Scientist: The target is an Hpt domain-containing protein from Lentisphaerota: MVGIFPFDRDIWGAEKEGVAMKAEIRQYIVEELELDDEETIVMLLDSYTESLNKNLELLRESLQAGNITEAVGVAHAMKGASANIGAQPFFEVCRAIELVLKSGDVATGKKLLGDLLAMHEAFLREAL

The starting nanobody, numbered sequentially along its chain, is: QVQLQESGGGLVQAGGSLRLSCAVSGSIFSIAIMDWYRQAPGKQRELVASLVAGFLTIYADSVKGRFTITRDNAKNTVYLQMNSLKPEDTAVYYCHALGDDPDNPDAAAGYWGQGTQVTVSS

In silico complex, binder last:
């Protein structure tokens, strides 16, 4: 249990009203990682954003190419990165994508990728 | 170690409504996706609705605008509200859950309920 769920135990309803995801990540960095230096927080957010950008493109390309094994690996990496920085909504969607692809449901995986891309676009527009 | 129990099926006239329930018990934290599927006689089982990560929903085109998937976390229950029912909605409806496989981290575990019959008369 500890370490698998770094957030709220209720994995069925992780969305928190009124809190932007970058603000949620900042809170996690300060409270759970115990890092309150602004330069460090910005560096971690920038690094995570770069990882998201790269891995979303890889995920899209691998699904487009029908390379499901690669797509699973990318979703898994995104899931892990999101957990490490406290990006709960990204963690949950990446986990769902990984699971549906493992089960052979590529169509649902592609639909969820569309939702993840929309979430990513909204994330990029949030203030640091 | 997940158990699913459907209820709420029955006979209803076209244009009517039904609400299906799926009670979830066991290792609920392993579950990431709750689905409703249906299977009409002589047809393949098809996805009707999904609730993903507790906030993303997916619907089959044939039911969009008529069916709504929701949940009640306090009761560990997922619902399918079915409105404006048509004879072609007649099928056995199945609750399905997809989650982590505790014995194999490289696989997903799927769980099925027993099904509940929905019959829409014209």
């Amino acid at each position: 249990m500890v370490g698998i769920f770094p957030f709220d135990r209720d994995i069925w309803g992780a969305e928190k009203e009124g809190v932007a995801m970058k603000a949620e990540i900042r809170q996690y960095i300060v409270e759970e990682l115990e890092l309150d230096d602004e330069e460090t927080i910005v560096m971690l957010l920038d690094s995570y954003t770069e990882s998201l950008n790269k891995n979303l493109e890889l995920l899209r390309e691998s699904l487009q190419a029908g390379n499901i094994t690669e797509a699973v690996g990318v979703a898994h990496a995104m899931k892990g990165a999101s957990a490490n920085i406290g990006a709960q909504p990204f963690f949950e969607v990446c986990r769902a994508i990984e699971l549906v692809l493992k089960s052979g449901d590529v169509a649902t995986g592609k639909k969820l990728l569309g939702d993840l891309l929309a979430m990513h676009e909204a994330f990029l527009r949030e203030a640091l | 170690q997940v158990q699913l129990q459907e209820s709420g099926g029955g006979l209803v006239q076209a244009g009517g409504s039904l609400r299906l329930s799926c009670a979830v018990s066991g290792s609920i934290f392993s579950i990431a996706i709750m689905d409703w599927y249906r299977q009409a006689p002589g047809k393949q089982r098809e996805l009707v609705a999904s609730l993903v990560a507790g906030f993303l929903t997916i619907y089959a085109d044939s039911v969009k605008g008529r069916f709504t998937i929701t949940r009640d976390n306090a009761k560990n229950t997922v619902y399918l509200q079915m409105n404006s029912l048509k004879p072609e909605d007649t099928a056995v409806y199945y609750c399905h859950a997809l989650g982590d496989d505790p014995d194999n981290p490289d696989a997903a575990a799927g769980y099925w309920g027993q099904g509940t019959q929905v019959t829409v008369s014209s």

Colleague: All structures here are computed, so every effect on binding is a prediction, not a measurement.

Scientist: I'm curious whether the binder substitutions Leu98Met/Asp106Gln leave the target bound more firmly than the starting design does.

Colleague: No, far less firmly, by prediction. In CDR3, Leu98 rests against the target's Leu99, Val100 and Ser103, while Asp106 only grazes target Lys102. The variant has no reliable bound arrangement, so neither substitution can be singled out. The starting design remains our reference.

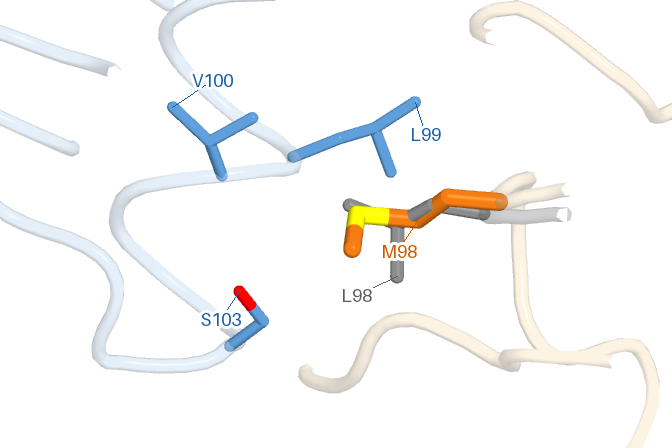
Leu98Met beside target Leu99, Val100 and Ser103, with the old side chain gray, the new one orange and target residues blue. In every panel, a dashed line is a polar contact in that particular model; the text goes by what most predictions agree on, which may be fewer bonds.

Scientist: Could Phe29Ser weaken the interaction with the target?

Colleague: Unlikely; it is predicted to strengthen it. Either residue at this CDR1 position makes a backbone hydrogen bond to target Arg95, so the contacts don't explain the gain. Perhaps a small polar side chain suits the loop better than an aromatic ring. The Ser29 design becomes the reference.

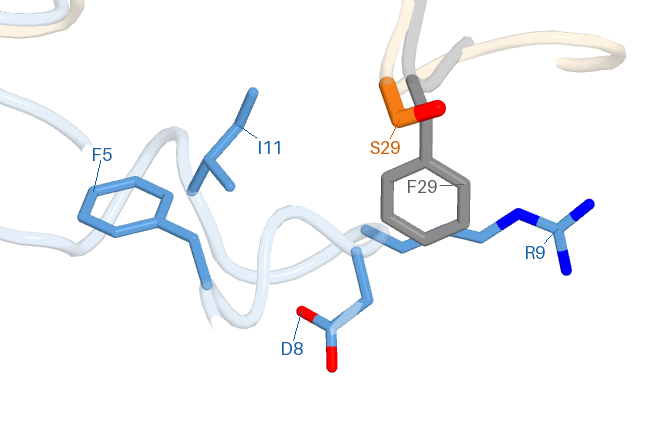
Phe29Ser with target Phe5, Asp8, Arg9 and Ile11.

Scientist: Does Ser29Phe/Ser30Asp weaken binding?

Colleague: Yes, the predicted loss is large. Both serines hydrogen-bond through their backbones to target Arg95, and the variant cannot be placed with confidence. Restoring phenylalanine only undoes the previous round's gain, so the steeper fall suggests that aspartate at binder position 30 carries its own cost.

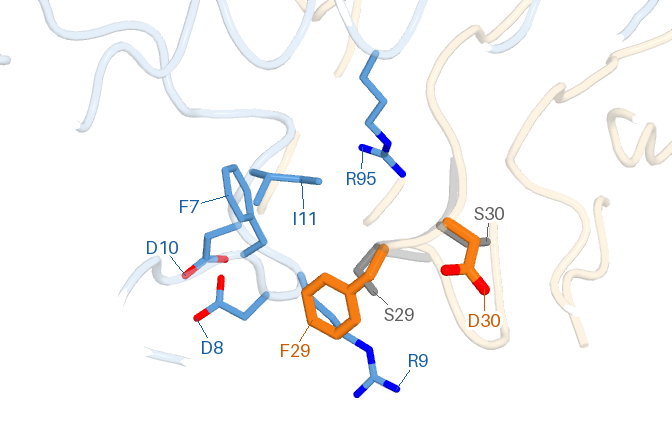
Ser29Phe/Ser30Asp laid onto the earlier design's pose, near target Asp8, Arg9, Asp10 and Arg95.

Scientist: Good or bad for binding: Ile31Ser/Leu98Val?

Colleague: Very bad, as modelled. Ile31 in CDR1 brushes target Trp12 and Arg95, and binder Leu98 covers target Leu99 and Val100. No convincing complex emerges afterward. Both substitutions shrink a hydrophobic side chain, which may loosen the fit, but their effects cannot be separated.

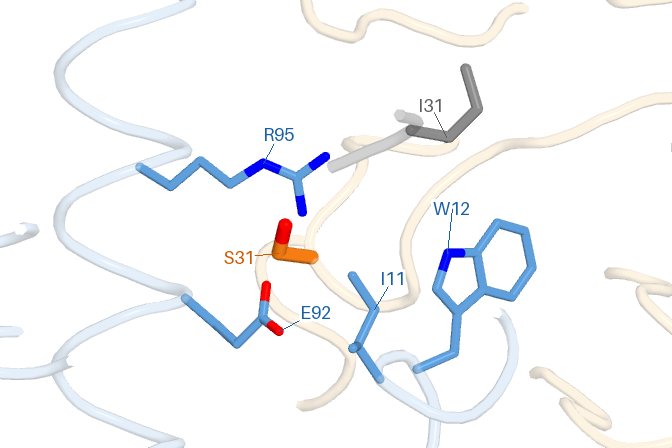
Ile31Ser laid onto the earlier design's pose, with target Ile11, Trp12, Glu92 and Arg95.

Scientist: I'd appreciate your insight on Ala53His. Does it hold the target more firmly than the reference does?

Colleague: No, it is expected to hold much less firmly. Ala53 in CDR2 sits against Glu92 and Val93 on a target helix, and with histidine the binder's placement becomes uncertain. The likely reason is space: a spot that fits a methyl group may not fit an imidazole ring.

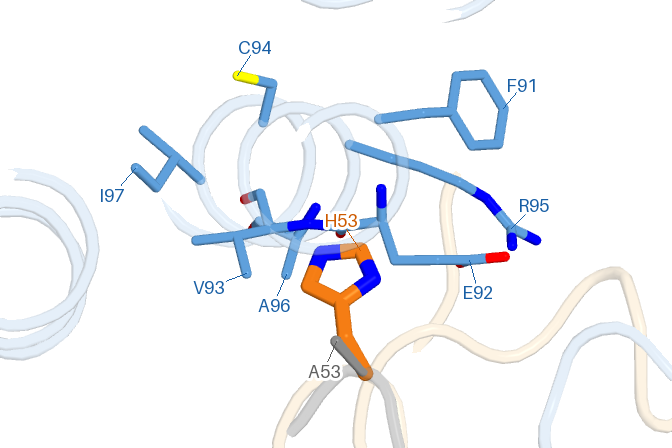
Ala53His laid onto the earlier design's pose, with target residues Phe91 through Ile97.

Scientist: Could Ile58Val/Asp100Ser weaken the interaction?

Colleague: Yes, it is predicted to weaken it greatly. Ile58 in CDR2 leans on target Lys111, and Asp100 in CDR3 forms a salt bridge with target Arg95. The variant gives no dependable structure to inspect. Uncharged serine cannot keep that bridge, and valine offers less packing surface, so either could contribute.

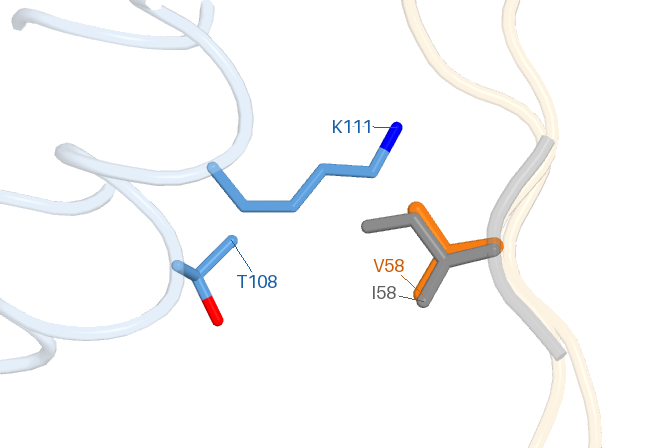
Ile58Val with target Thr108 and Lys111.

Scientist: Does Met34Leu/Gly99Phe weaken binding?

Colleague: Yes, in the prediction it does. Met34 in CDR1 lies against target Trp12, whereas Leu34 keeps no steady contact. In CDR3, Gly99 skims target Leu99, and the far larger Phe99 still only skims target Arg95 and Leu99. The pair seems to surrender tryptophan packing for little in return.

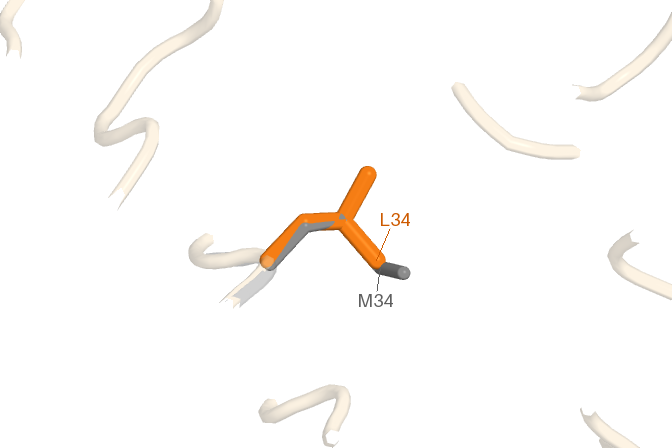
Met34Leu, with the old binder laid onto the new pose and no target residue close enough to draw.

Scientist: Good or bad for binding: Leu56Glu?

Colleague: Bad, by a wide computed margin. Leu56 in CDR2 nestles against target Val93 and Asp115, and the glutamate variant finds no well-defined position. I infer that a carboxylate suits neither neighbor, being costly to bury beside valine and repelled by aspartate.

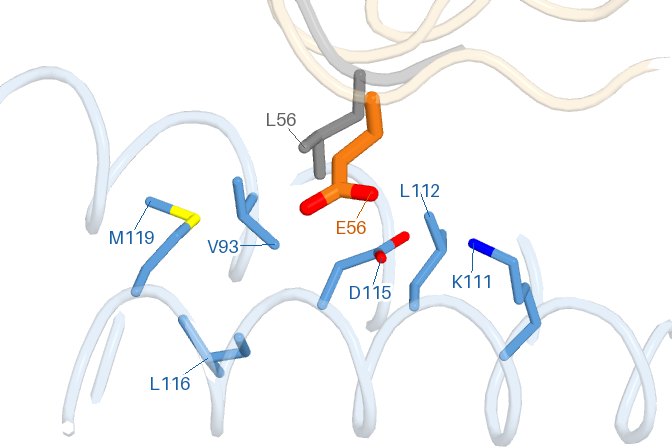
Leu56Glu laid onto the earlier design's pose, near target Val93, Leu112, Asp115 and Met119.

Scientist: I wonder whether Thr57Leu/Pro105Phe leaves the target bound more firmly.

Colleague: No, about as firmly, according to the prediction. The binder shifts, but position 57 in CDR2 has no lasting contact before or after. In CDR3, Phe105 keeps the backbone hydrogen bond that Pro105 makes to target Lys102. Apparently neither side chain contributes much, and the reference stays as it is.

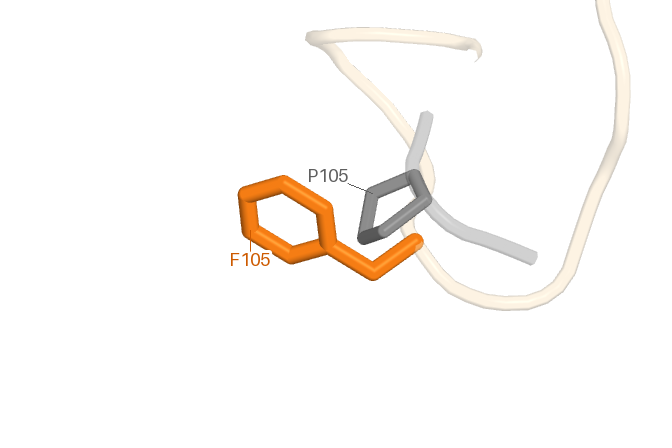
Pro105Phe, with no target residue near enough to be drawn.

Scientist: Could Gly26Glu/Ile33Tyr weaken the interaction?

Colleague: Yes, a severe weakening is expected. Within CDR1, Gly26 has no steady contact, while Ile33 presses on target Ala96. How the variant would sit is unresolved. Tyrosine may be too bulky against that helix, though replacing a flexible glycine could also disturb the loop.

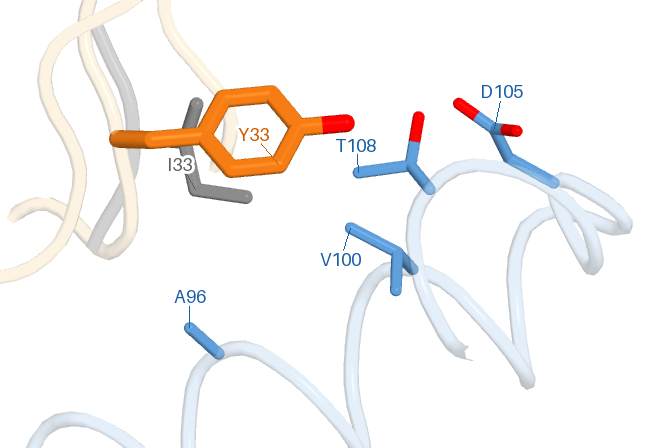
Ile33Tyr laid onto the earlier design's pose, with target Ala96, Val100, Asp105 and Thr108.

Scientist: Does Met34Val/Asp100Glu weaken binding?

Colleague: No, it strengthens predicted binding. Binder Val34 keeps the contact with target Trp12 that Leu34 lacks, hinting that shape matters more than length there. Binder Glu100 preserves the salt bridge to target Arg95 and adds packing against target Leu99, plausibly through its extra methylene. The credit belongs to the pair, and both join Ser29 in the reference.

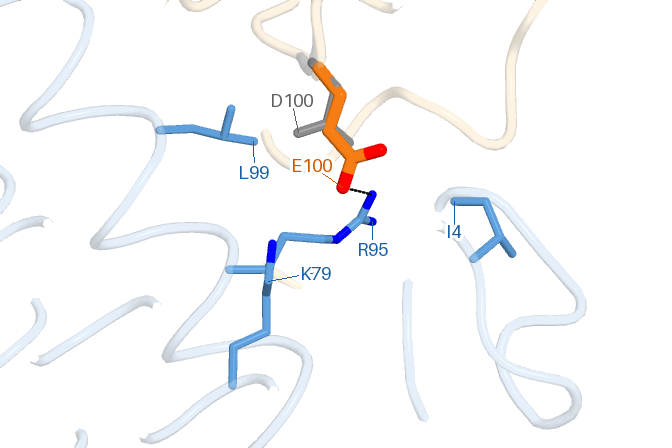
Asp100Glu with target Ile4, Lys79, Arg95 and Leu99.

Scientist: Good or bad for binding: Ile28Phe/Ile31Leu?

Colleague: Bad, as computed. In the reference's CDR1, Ile28 touches target Ile11, and Ile31 makes a backbone hydrogen bond to target Arg95. Afterward the binder shifts, Phe28 has no stable partner, and Leu31 hardly reaches that arginine. Binder Ala32 and Phe55 gain packing with target Arg95 and Trp12 respectively, apparently too little to compensate.

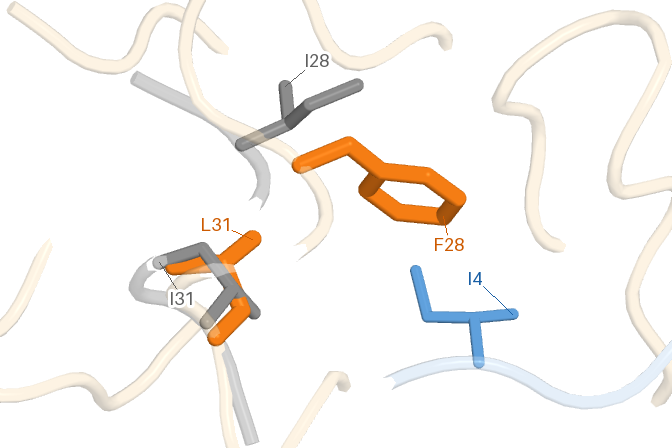
Ile28Phe/Ile31Leu with target Ile4, the old binder laid onto the new pose.

Scientist: I'm curious whether Ser30Glu/Ala32Leu gives a firmer hold than the reference.

Colleague: No, the modelled hold is far weaker. Binder Ser30 lightly touches target Arg95, while Glu30 has no steady contact. Binder Ala32 meets target Ala96, and Leu32 extends to target Arg95 and Leu99 too. The binder moves, its Ile58 and Ala108 gaining contact with target Leu112 and Ser103, but its Ile31 loses the backbone hydrogen bond to Arg95. Extra packing seems a poor exchange for the original seating of CDR1.

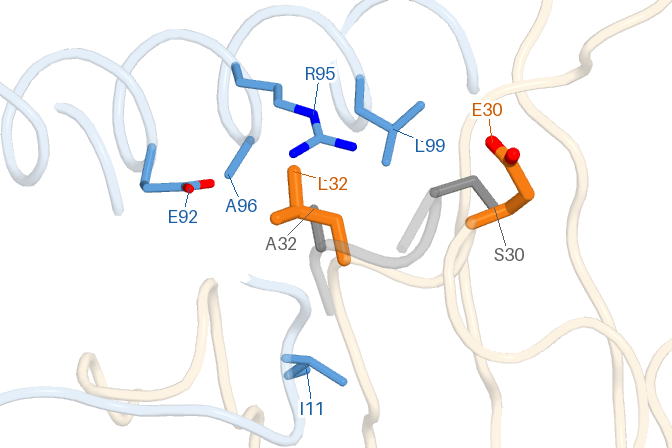
Ser30Glu/Ala32Leu with target Ile11, Glu92, Arg95, Ala96 and Leu99.

Scientist: Could Val52Gly/Gly99Phe weaken the interaction?

Colleague: Yes, and sharply, by prediction. Val52 in CDR2 sits on target Leu112, and binder Gly99 scarcely meets target Leu99. The variant has no trustworthy docked position. Glycine would remove a hydrophobic contact, but Gly99Phe also appears in an earlier losing round, so the cause stays open.

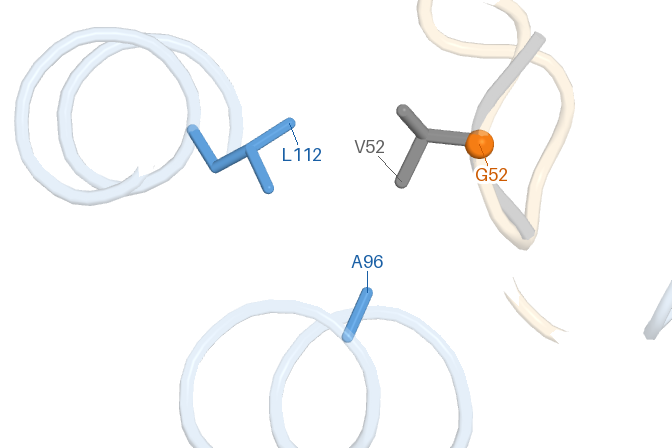
Val52Gly laid onto the earlier design's pose, with target Ala96 and Leu112.

Scientist: Does Ile28Thr/Leu56Ile weaken binding?

Colleague: No, it is predicted to strengthen it. Binder Thr28 trades packing against target Ile11 for a hydrogen bond to the backbone of target Asp10, something a hydroxyl allows. Binder Ile56 stays hydrophobic, keeping target Val93 and Asp115 and adding Leu112. Elsewhere, binder Ser29 now packs against target Arg9 and bonds to its backbone, and binder Ile31 settles against target Trp12. Either substitution could drive the gain, and both enter the reference.

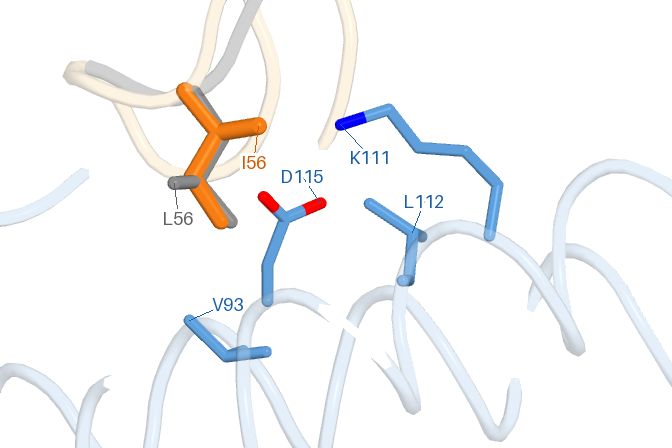
Leu56Ile with target Val93, Lys111, Leu112 and Asp115.

Scientist: Good or bad for binding: Ile58Arg/Asp106Arg?

Colleague: Very bad, in the prediction. Binder Arg58 retains the packing against target Lys111, bonds to its backbone and forms a salt bridge with target Asp115. Binder Arg106 turns a glancing contact with target Lys102 into a backbone hydrogen bond. Yet in CDR1, Ser29 loses its hold on target Arg9, and Ser30 its backbone bond to target Arg95. Those losses may outweigh the attractive local gains.

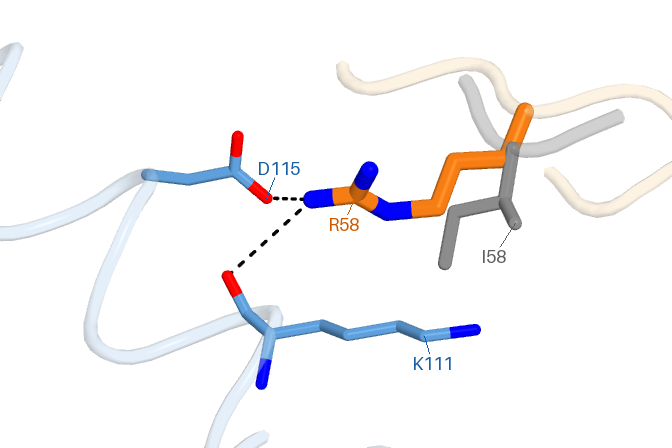
Ile58Arg with target Lys111 and Asp115.

Scientist: I'd value your view on whether Leu98Trp leaves the target bound more firmly.

Colleague: No, much less firmly, as modelled. Binder Leu98 fits against target Leu99 and Val100, but tryptophan lies on target Ser103 instead. Binder Ala32 and Glu100 gain packing against target Arg95, and Glu100 bridges to target Lys79, yet the same Ser29 and Ser30 contacts vanish as in the previous round. Since the methionine and valine variants also fare badly, albeit with partner substitutions, this patch probably prefers leucine's particular shape.

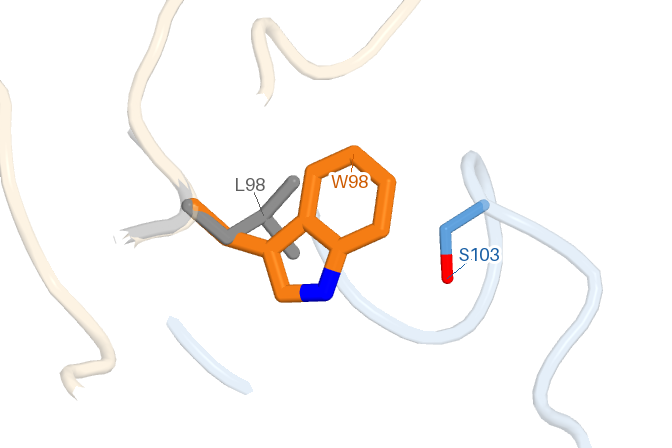
Leu98Trp with target Ser103, the old binder laid onto the new pose.

Scientist: Which design comes out best overall?

Colleague: The one carrying Ile28Thr/Phe29Ser/Met34Val/Leu56Ile/Asp100Glu. It is predicted to bind far better than the starting design, with a confidently modelled interface. Its sequence is: QVQLQESGGGLVQAGGSLRLSCAVSGSTSSIAIVDWYRQAPGKQRELVASLVAGFITIYADSVKGRFTITRDNAKNTVYLQMNSLKPEDTAVYYCHALGEDPDNPDAAAGYWGQGTQVTVSS

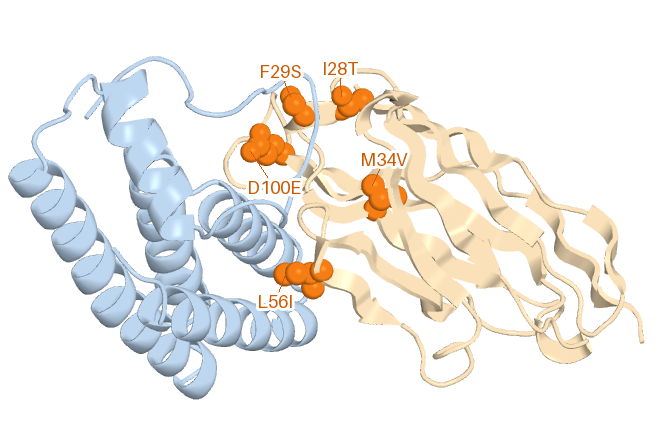
The whole final complex, with the target pale blue, the binder pale orange and side chains that differ from the start as orange spheres.

Scientist: So what does this target want from a binder?

Colleague: The predictions favor a CDR1 that links the target's loop around Arg9 and Asp10 to its helical Arg95. Small polar residues suit this job: binder Thr28 and Ser29 bond to the loop's backbone, while Ser29, Ser30 and Ile31 offer their own backbones to Arg95. Target Trp12 is surrounded by the binder's hydrophobic Ile31, Val34, Leu51 and Val78, with framework Arg71 and Asn73 bonding to its backbone.

Along the target's helices, the predictions favor closely fitted nonpolar side chains. Binder Ala32 and Ile33 meet target Ala96, and a small Ala53 fits against target Glu92 and Val93. Binder Val52, Phe55, Ile56 and Ile58 cover the target surface around Val93, Lys111, Leu112 and Met119. CDR3 does best with Leu98 against target Leu99 and Val100, and an acidic Glu100 pairing with target Arg9 and Arg95. Binder positions 57 and 105 appear more tolerant.

The clearest things to avoid in the binder are histidine at 53, glutamate at 56 and tryptophan at 98, and probably an acidic residue at 30. New contacts deserve suspicion when they come at the expense of CDR1's hydrogen bonds, because predicted binding falls in each round that makes that trade.